The target was a PilZ domain-containing protein from Methylobacterium: MDNQRNARRVSVNLNGRISVAGHPAIPCVVHDMSRWGVRLRLVGTDRVPSAFTLTIDATDKVIGCETVWKNADEIGALTDLME

The starting nanobody, numbered sequentially along its chain, was: QVQLQESGGGLVQPGGSLRLSCAASGFAFSSYWAYWVRQAPEKGLEWVSTILPDGKDKYYKDSVKGRFTVSRDNAKNTLYLQMNSLKPEDAAQYYCATSEPYSVNFEYRGQGTQVTVSS

The predicted pose of the binder on its target:
Amino acid sequence: MDNQRNARRVSVNLNGRISVAGHPAIPCVVHDMSRWGVRLRLVGTDRVPSAFTLTIDATDKVIGCETVWKNADEIGALTDLME
Amino acid sequence: QVQLQESGGGLVQPGGSLRLSCAASGFAFSSYWAYWVRQAPEKGLEWVSTILPDGKDKYYKDSVKGRFTVSRDNAKNTLYLQMNSLKPEDAAQYYCATSEPYSVNFEYRGQGTQVTVSS
């Protein structure tokens, strides 16, 4: 077993927007995307709830997301995206 | 041969307790970030808890704070979730997941373990 890569992660650089109820959408960059996950970069993560909706500008896709880790400027989330 | 297997679910009354386990094999679990997520019928995935490799940095969804405790035993490659004061809204299929630090390459395994809370 010389390669343990079980899920495909693709480094991307896509513009997107995070939808949060009662607030203007928060622009972000989708840094990485995998089968069940996205890594987002944005200015300030404090206002993003654990559950949010991501819209990817280039594809018109709307993706439900559930944060599993974050820091000041990045969010790692599980997605309902299927491939 | 990466495997994650959840266990410890069952039927409890409101206010009851359960302890879930997630057995990891086939990778260096001790260096991975680990997560509990759950899914109820007609709902999407819901994050519950995250624990970092040293077992000290722990994070919880607001609705479970003070009731749930995540822990890990790196010598046994096992992740735990102690669930106290269970409520009907906690009923779900519970899954564990792991990733390398700051990665979104998540490891999902098995069918999860069912938690049912009778009203």

Every structure here was computed, and every binding outcome was predicted from those structures rather than measured.

## Candidate 1

We began in the binder's CDR3 loop with P101→Y and Y102→N, and predicted affinity fell sharply. P101 had no steady contact, but Y102 had rested against target W69 and made a backbone hydrogen bond to target R39. The edited binder could not be placed reliably, so neither edit could be singled out.

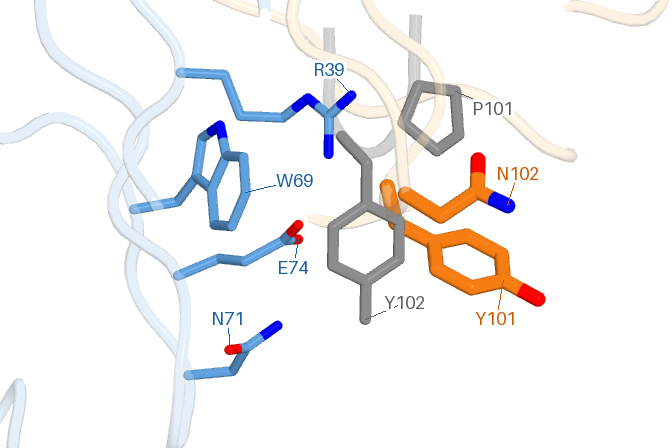
Y102→N and P101→Y near target R39 and W69, with old side chains gray, new ones orange and target residues blue. The close-ups each come from a single predicted structure, whose polar contacts are dashed; the text follows the consensus of the predictions, so the two can differ.

## Candidate 2

With Y35→T and V104→A, the modelled interaction got much weaker. Binder Y35 had covered target V68 and W69, while V104 lay against target G37, V38 and R39. No convincing complex emerged, perhaps because smaller side chains left those surfaces uncovered.

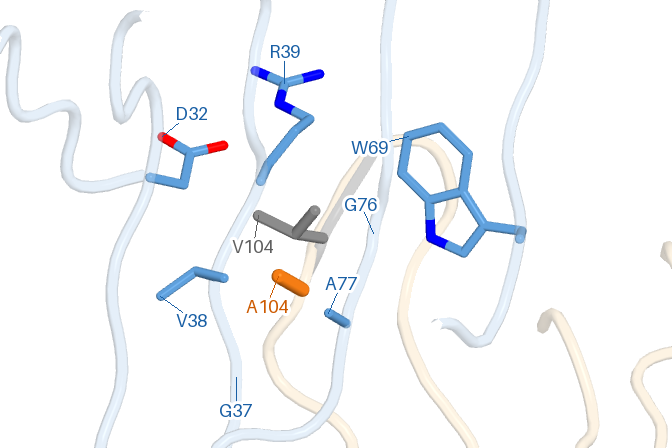
V104→A beside target G37, V38 and R39.

## Candidate 3

W33→F and K56→R left predicted affinity about level, so the starting design stayed. Phenylalanine met target W69 as tryptophan had, suggesting that a smaller ring sufficed, and binder position 56 had no lasting contact either way.

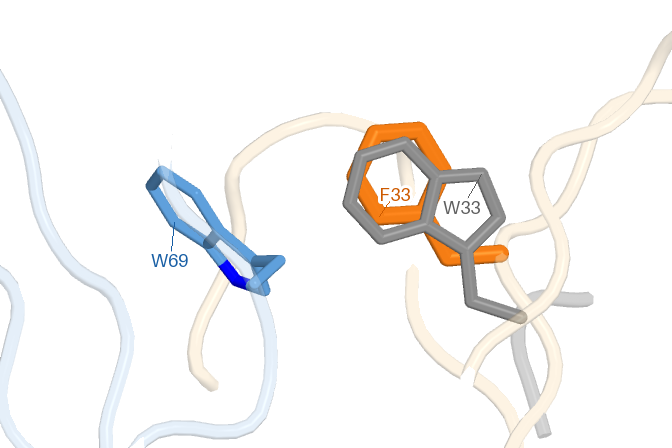
W33→F beside target W69.

## Candidate 4

Next came Y35→L, S103→M and V104→Y, and the modelled interface deteriorated badly. Binder S103 and V104 had made backbone hydrogen bonds to target W69 and S34, respectively. Larger side chains may have crowded that close approach, though there was no dependable structure to check.

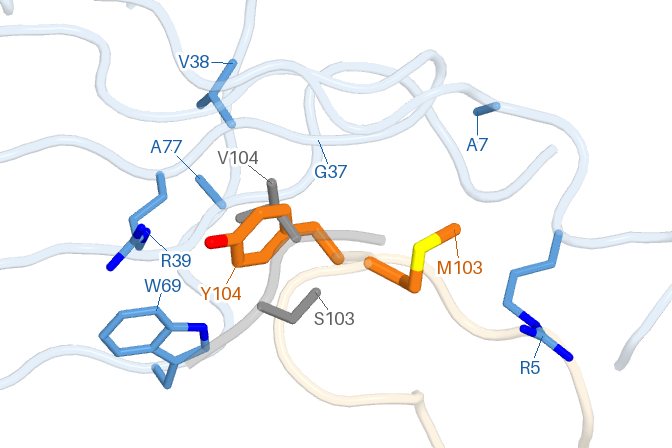
V104→Y and S103→M near target G37, R39 and W69.

## Candidate 5

W33→Y, P101→Y and N105→D strengthened the modelled interaction, making this the best design so far. Binder Y33 kept a ring against target W69, Y101 grazed target R39, and D105 brushed target R8, R9, S34 and W36. A negative charge plausibly suited those arginines.

But the whole binder also shifted. Its Y35 left target V68 and gained a hydrogen bond to target W69, while framework residues L45 and W47 met target W36 and L78. No single edit could claim the gain.

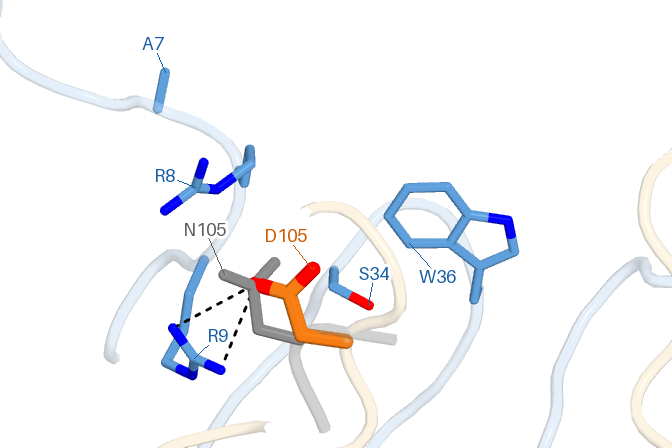
N105→D among target R8, R9, S34 and W36.

## Candidate 6

After Y102→N and E107→D, the binder was far less likely to bind, by the model. Its Y102 had leaned on target R39 and W69, and E107 had touched target R8 and formed a salt bridge with target R35. Aspartate kept the charge with less reach, which may have mattered, but the new placement was uncertain.

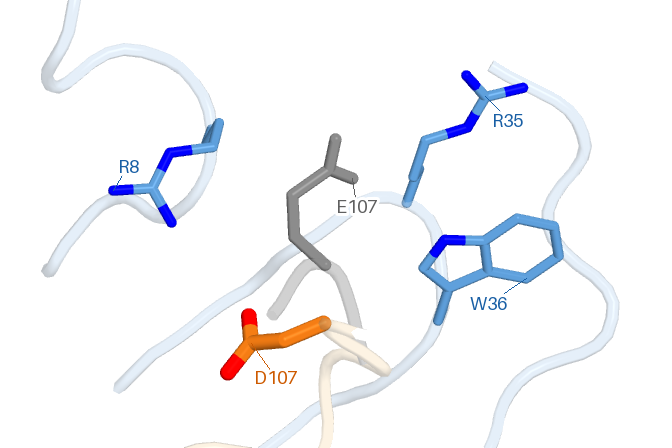
E107→D near target R8, R35 and W36.

## Candidate 7

T50→Y, F106→G and E107→A sent predicted affinity steeply down, leaving no credible binding arrangement. Consider what was removed: the small hydroxyl-bearing T50, bonded to the backbone of target V68; the F106 ring, lying on target W36 and L78; and the charge paired with target R35. Any of those losses could have hurt.

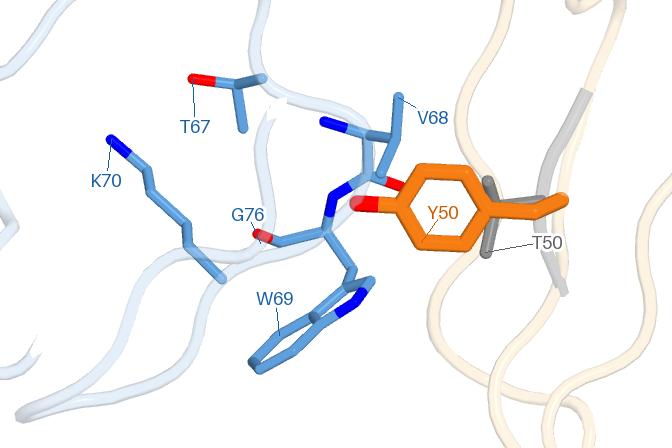
T50→Y laid onto the earlier design's pose, near target V68 and W69.

## Candidate 8

With T98→Q and Y102→N, the modelled interface improved, and both edits were carried forward. Binder position 98 had no steady contact before or after. N102 stayed against target W69 but left target R39, and neighbouring S103 gained a hydrogen bond to target D32. Notice that Y102→N had already appeared in two steep declines. Its effect apparently depended on the residues around it.

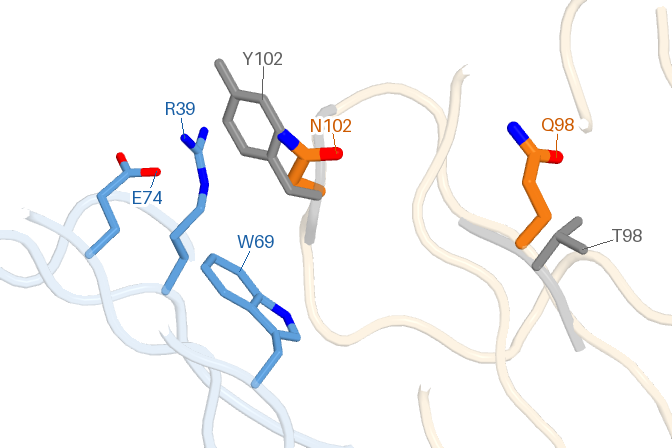
Y102→N and T98→Q with target R39, W69 and E74.

## Candidate 9

Y101→P and D105→N restored two starting residues, and the modelled interaction weakened greatly. Proline, which lacks a backbone NH and restricts loop shape, lost the backbone hydrogen bond that Y101 had made to target R39. Binder N105 found the backbone of target A7, but the binder shifted, and its Y35 lost hold of target W69. The new contacts evidently did not compensate.

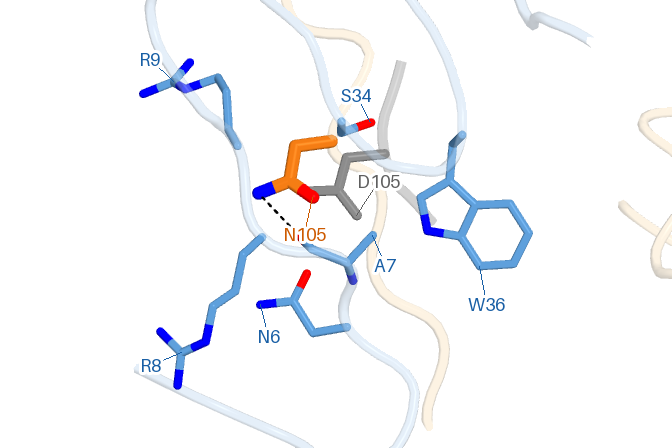
D105→N near target A7, R9 and S34.

## Candidate 10

Pairing N102→Y with D105→N lowered predicted affinity. Binder Y102 still met target W69, and N105 lay against target S34 and W36. The losses came elsewhere: binder Y35 parted from target W69, and S103 lost its hydrogen bond to target D32. Together with the previous candidate, this hinted that D105 helped hold the wider interface in place.

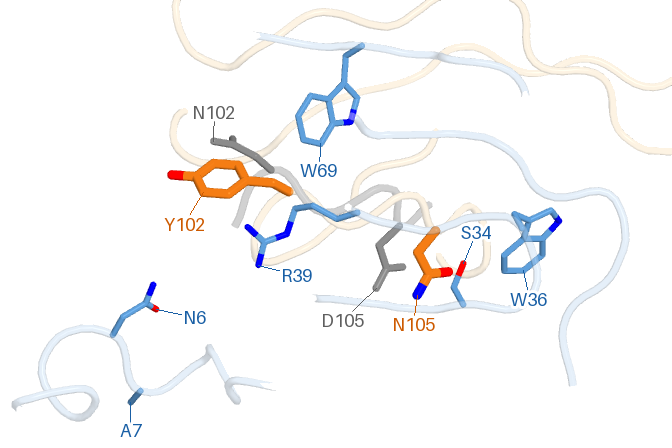
D105→N and N102→Y with target S34, W36 and W69.

## Candidate 11

Then came A34→M and E107→T, and predicted affinity rose substantially. This became the best design so far. Binder position 107 traded target W36 for target R8, Y101 gained contact with target R9, and N102 stopped packing against target W69. Position 34 made no steady target contact either way. Methionine might have adjusted the nanobody's core, but the contacts did not readily explain so large a gain.

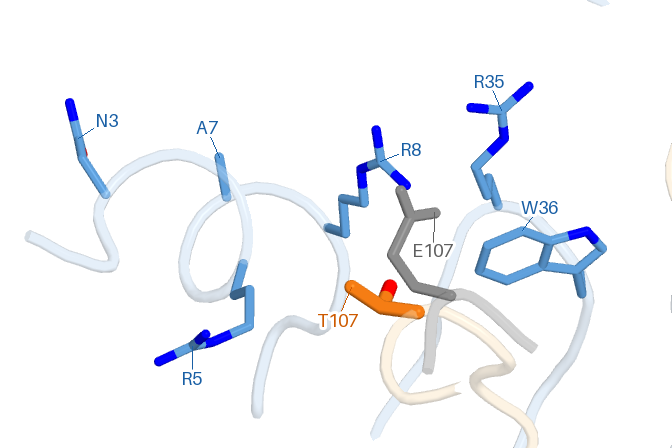
E107→T near target R8, R35 and W36.

## Candidate 12

Under Y33→D and D105→L, the modelled interface deteriorated severely, and the binder found no reliable position. Its Y33 had lain against target W69 and hydrogen-bonded to target N71, while D105 touched target R9 and S34. Putting a charge beside an aromatic ring and a hydrocarbon beside polar groups probably mismatched one or both sites.

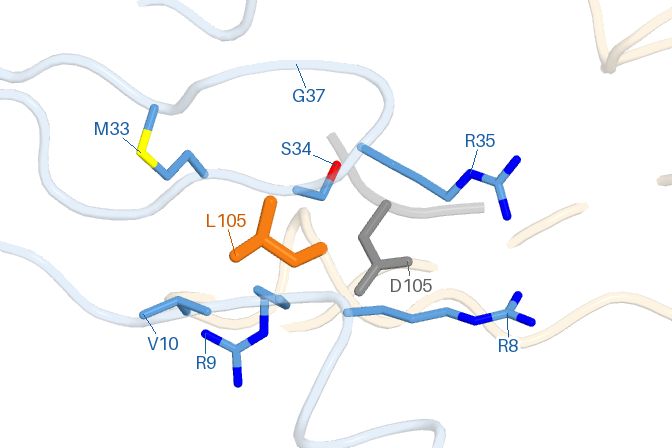
D105→L laid onto the earlier design's pose, near target R8, R9 and S34.

## Candidate 13

T50→W, V104→W and F106→M made binding much less likely in the model. Binder T50 had approached the backbone of target V68, and V104 had nestled among target G37, V68, G76 and A77. Tryptophan was probably too bulky for such places, and methionine removed the ring facing target W36. No trustworthy complex remained to separate these explanations.

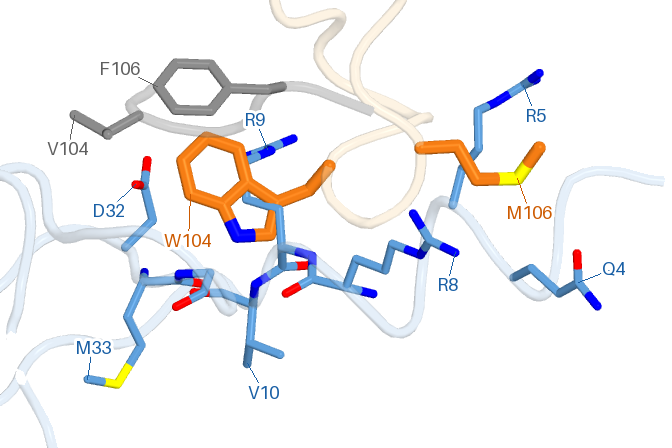
V104→W and F106→M laid onto the earlier design's pose, with target R8, R9, D32 and S34.

## Candidate 14

Y33→F with Y101→P produced a large fall in predicted affinity. Binder F33 still met target W69 but, lacking the hydroxyl, lost the hydrogen bond to target N71. P101 kept a backbone hydrogen bond to target R39 this time, yet lost contact with target R9. So loss of that backbone bond could not explain both declines involving proline.

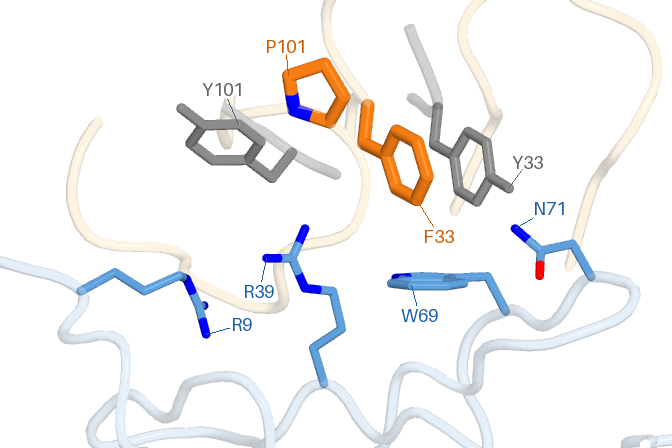
Y33→F and Y101→P with target R9, R39, W69 and N71.

## Candidate 15

Following L52→Y, V104→Q and Y108→E, the modelled interaction was far weaker, with no well-defined complex. Binder L52 had only skimmed target W69 and K70, and Y108 had no steady partner. Suspicion therefore fell on the longer, polar glutamine in valine's snug site, although that edit was not tested alone.

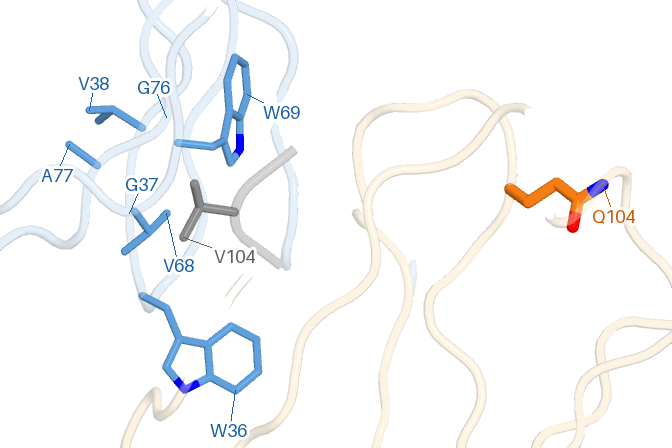
V104→Q laid onto the earlier design's pose, among target G37, V68, G76 and A77.

## Candidate 16

With Y35→L, V104→T and F106→Y, predicted affinity dropped steeply. Leucine could not reproduce the hydrogen bond from binder Y35 to target W69. The other edits roughly preserved shape but brought hydroxyls toward nonpolar surfaces around target V68 and L78. Polarity may thus have mattered as well as size, though the binder's placement was unresolved.

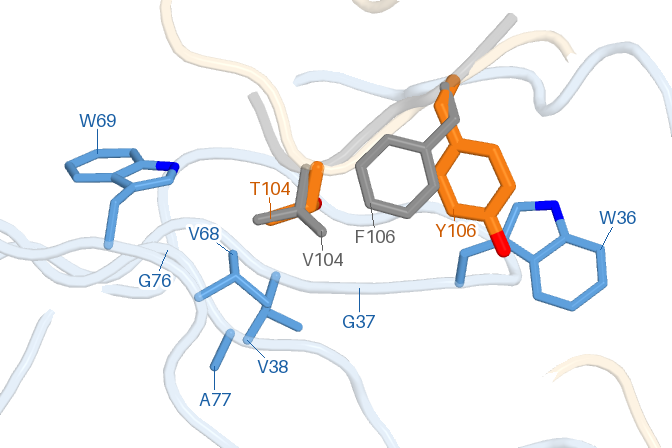
V104→T and F106→Y near target W36, G37, V68 and A77.

## Candidate 17

S99→Y, S103→N and D105→R left the modelled interface much worse. All three original binder residues had been near target R9, and S103 had hydrogen-bonded to target D32. Arginine facing arginine suggested repulsion, and the added bulk could have crowded the loop, but no secure arrangement emerged to confirm either idea.

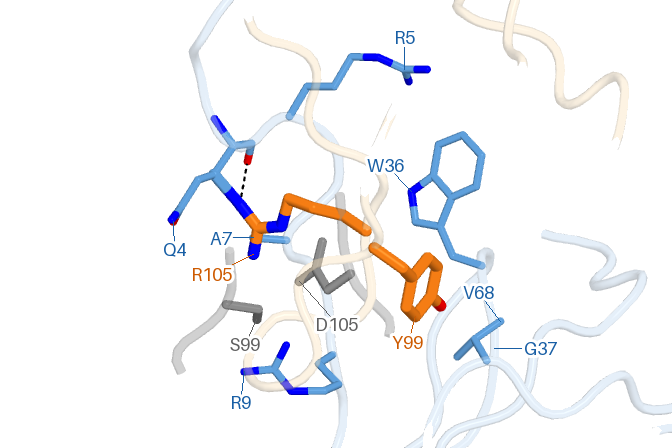
D105→R and S99→Y with target R5, R9 and W36.

## What the predictions favored

The overall best was candidate 11, with a confidently modelled interface and far higher predicted affinity than the start. It carried W33→Y, A34→M, T98→Q, P101→Y, Y102→N, N105→D and E107→T.

Its sequence was: QVQLQESGGGLVQPGGSLRLSCAASGFAFSSYYMYWVRQAPEKGLEWVSTILPDGKDKYYKDSVKGRFTVSRDNAKNTLYLQMNSLKPEDAAQYYCAQSEYNSVDFTYRGQGTQVTVSS

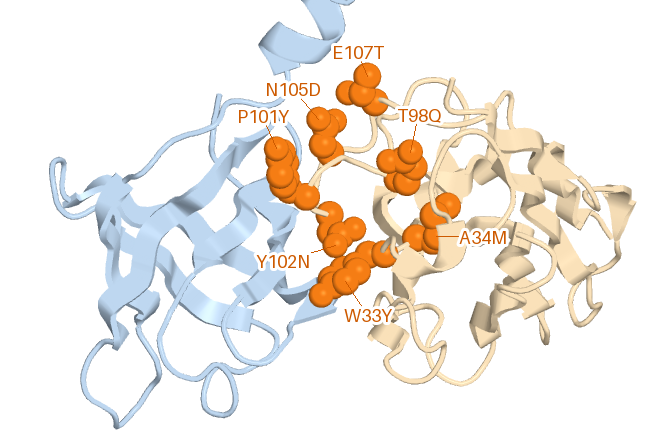
The whole final complex, with the target pale blue, the binder pale orange and side chains that differ from the start as orange spheres.

So what did this target want? Edits always came in groups, so these preferences were inferences. Around target V68 and W69, the predictions favored side chains that both packed and hydrogen-bonded: tyrosines at binder positions 33, 35 and 59, and a small threonine at 50. They also favored a compact, nonpolar valine at binder position 104 against target G37 and G76, with hydrophobic binder residues F106, L45 and W47 covering target W36 and L78.

Along target R8, R9, D32 and R39, the predictions favored polar binder residues: Y101 for packing, S103 for its hydrogen bond, an acidic D105 and a small T107. Binder M34, Q98 and N102 accompanied gains for less clear reasons. What the predictions disfavored were combinations that put bulk at binder positions 50 or 104, made 104 smaller or polar, replaced Y35 or F106, returned proline to 101, or removed the negative charge at 105.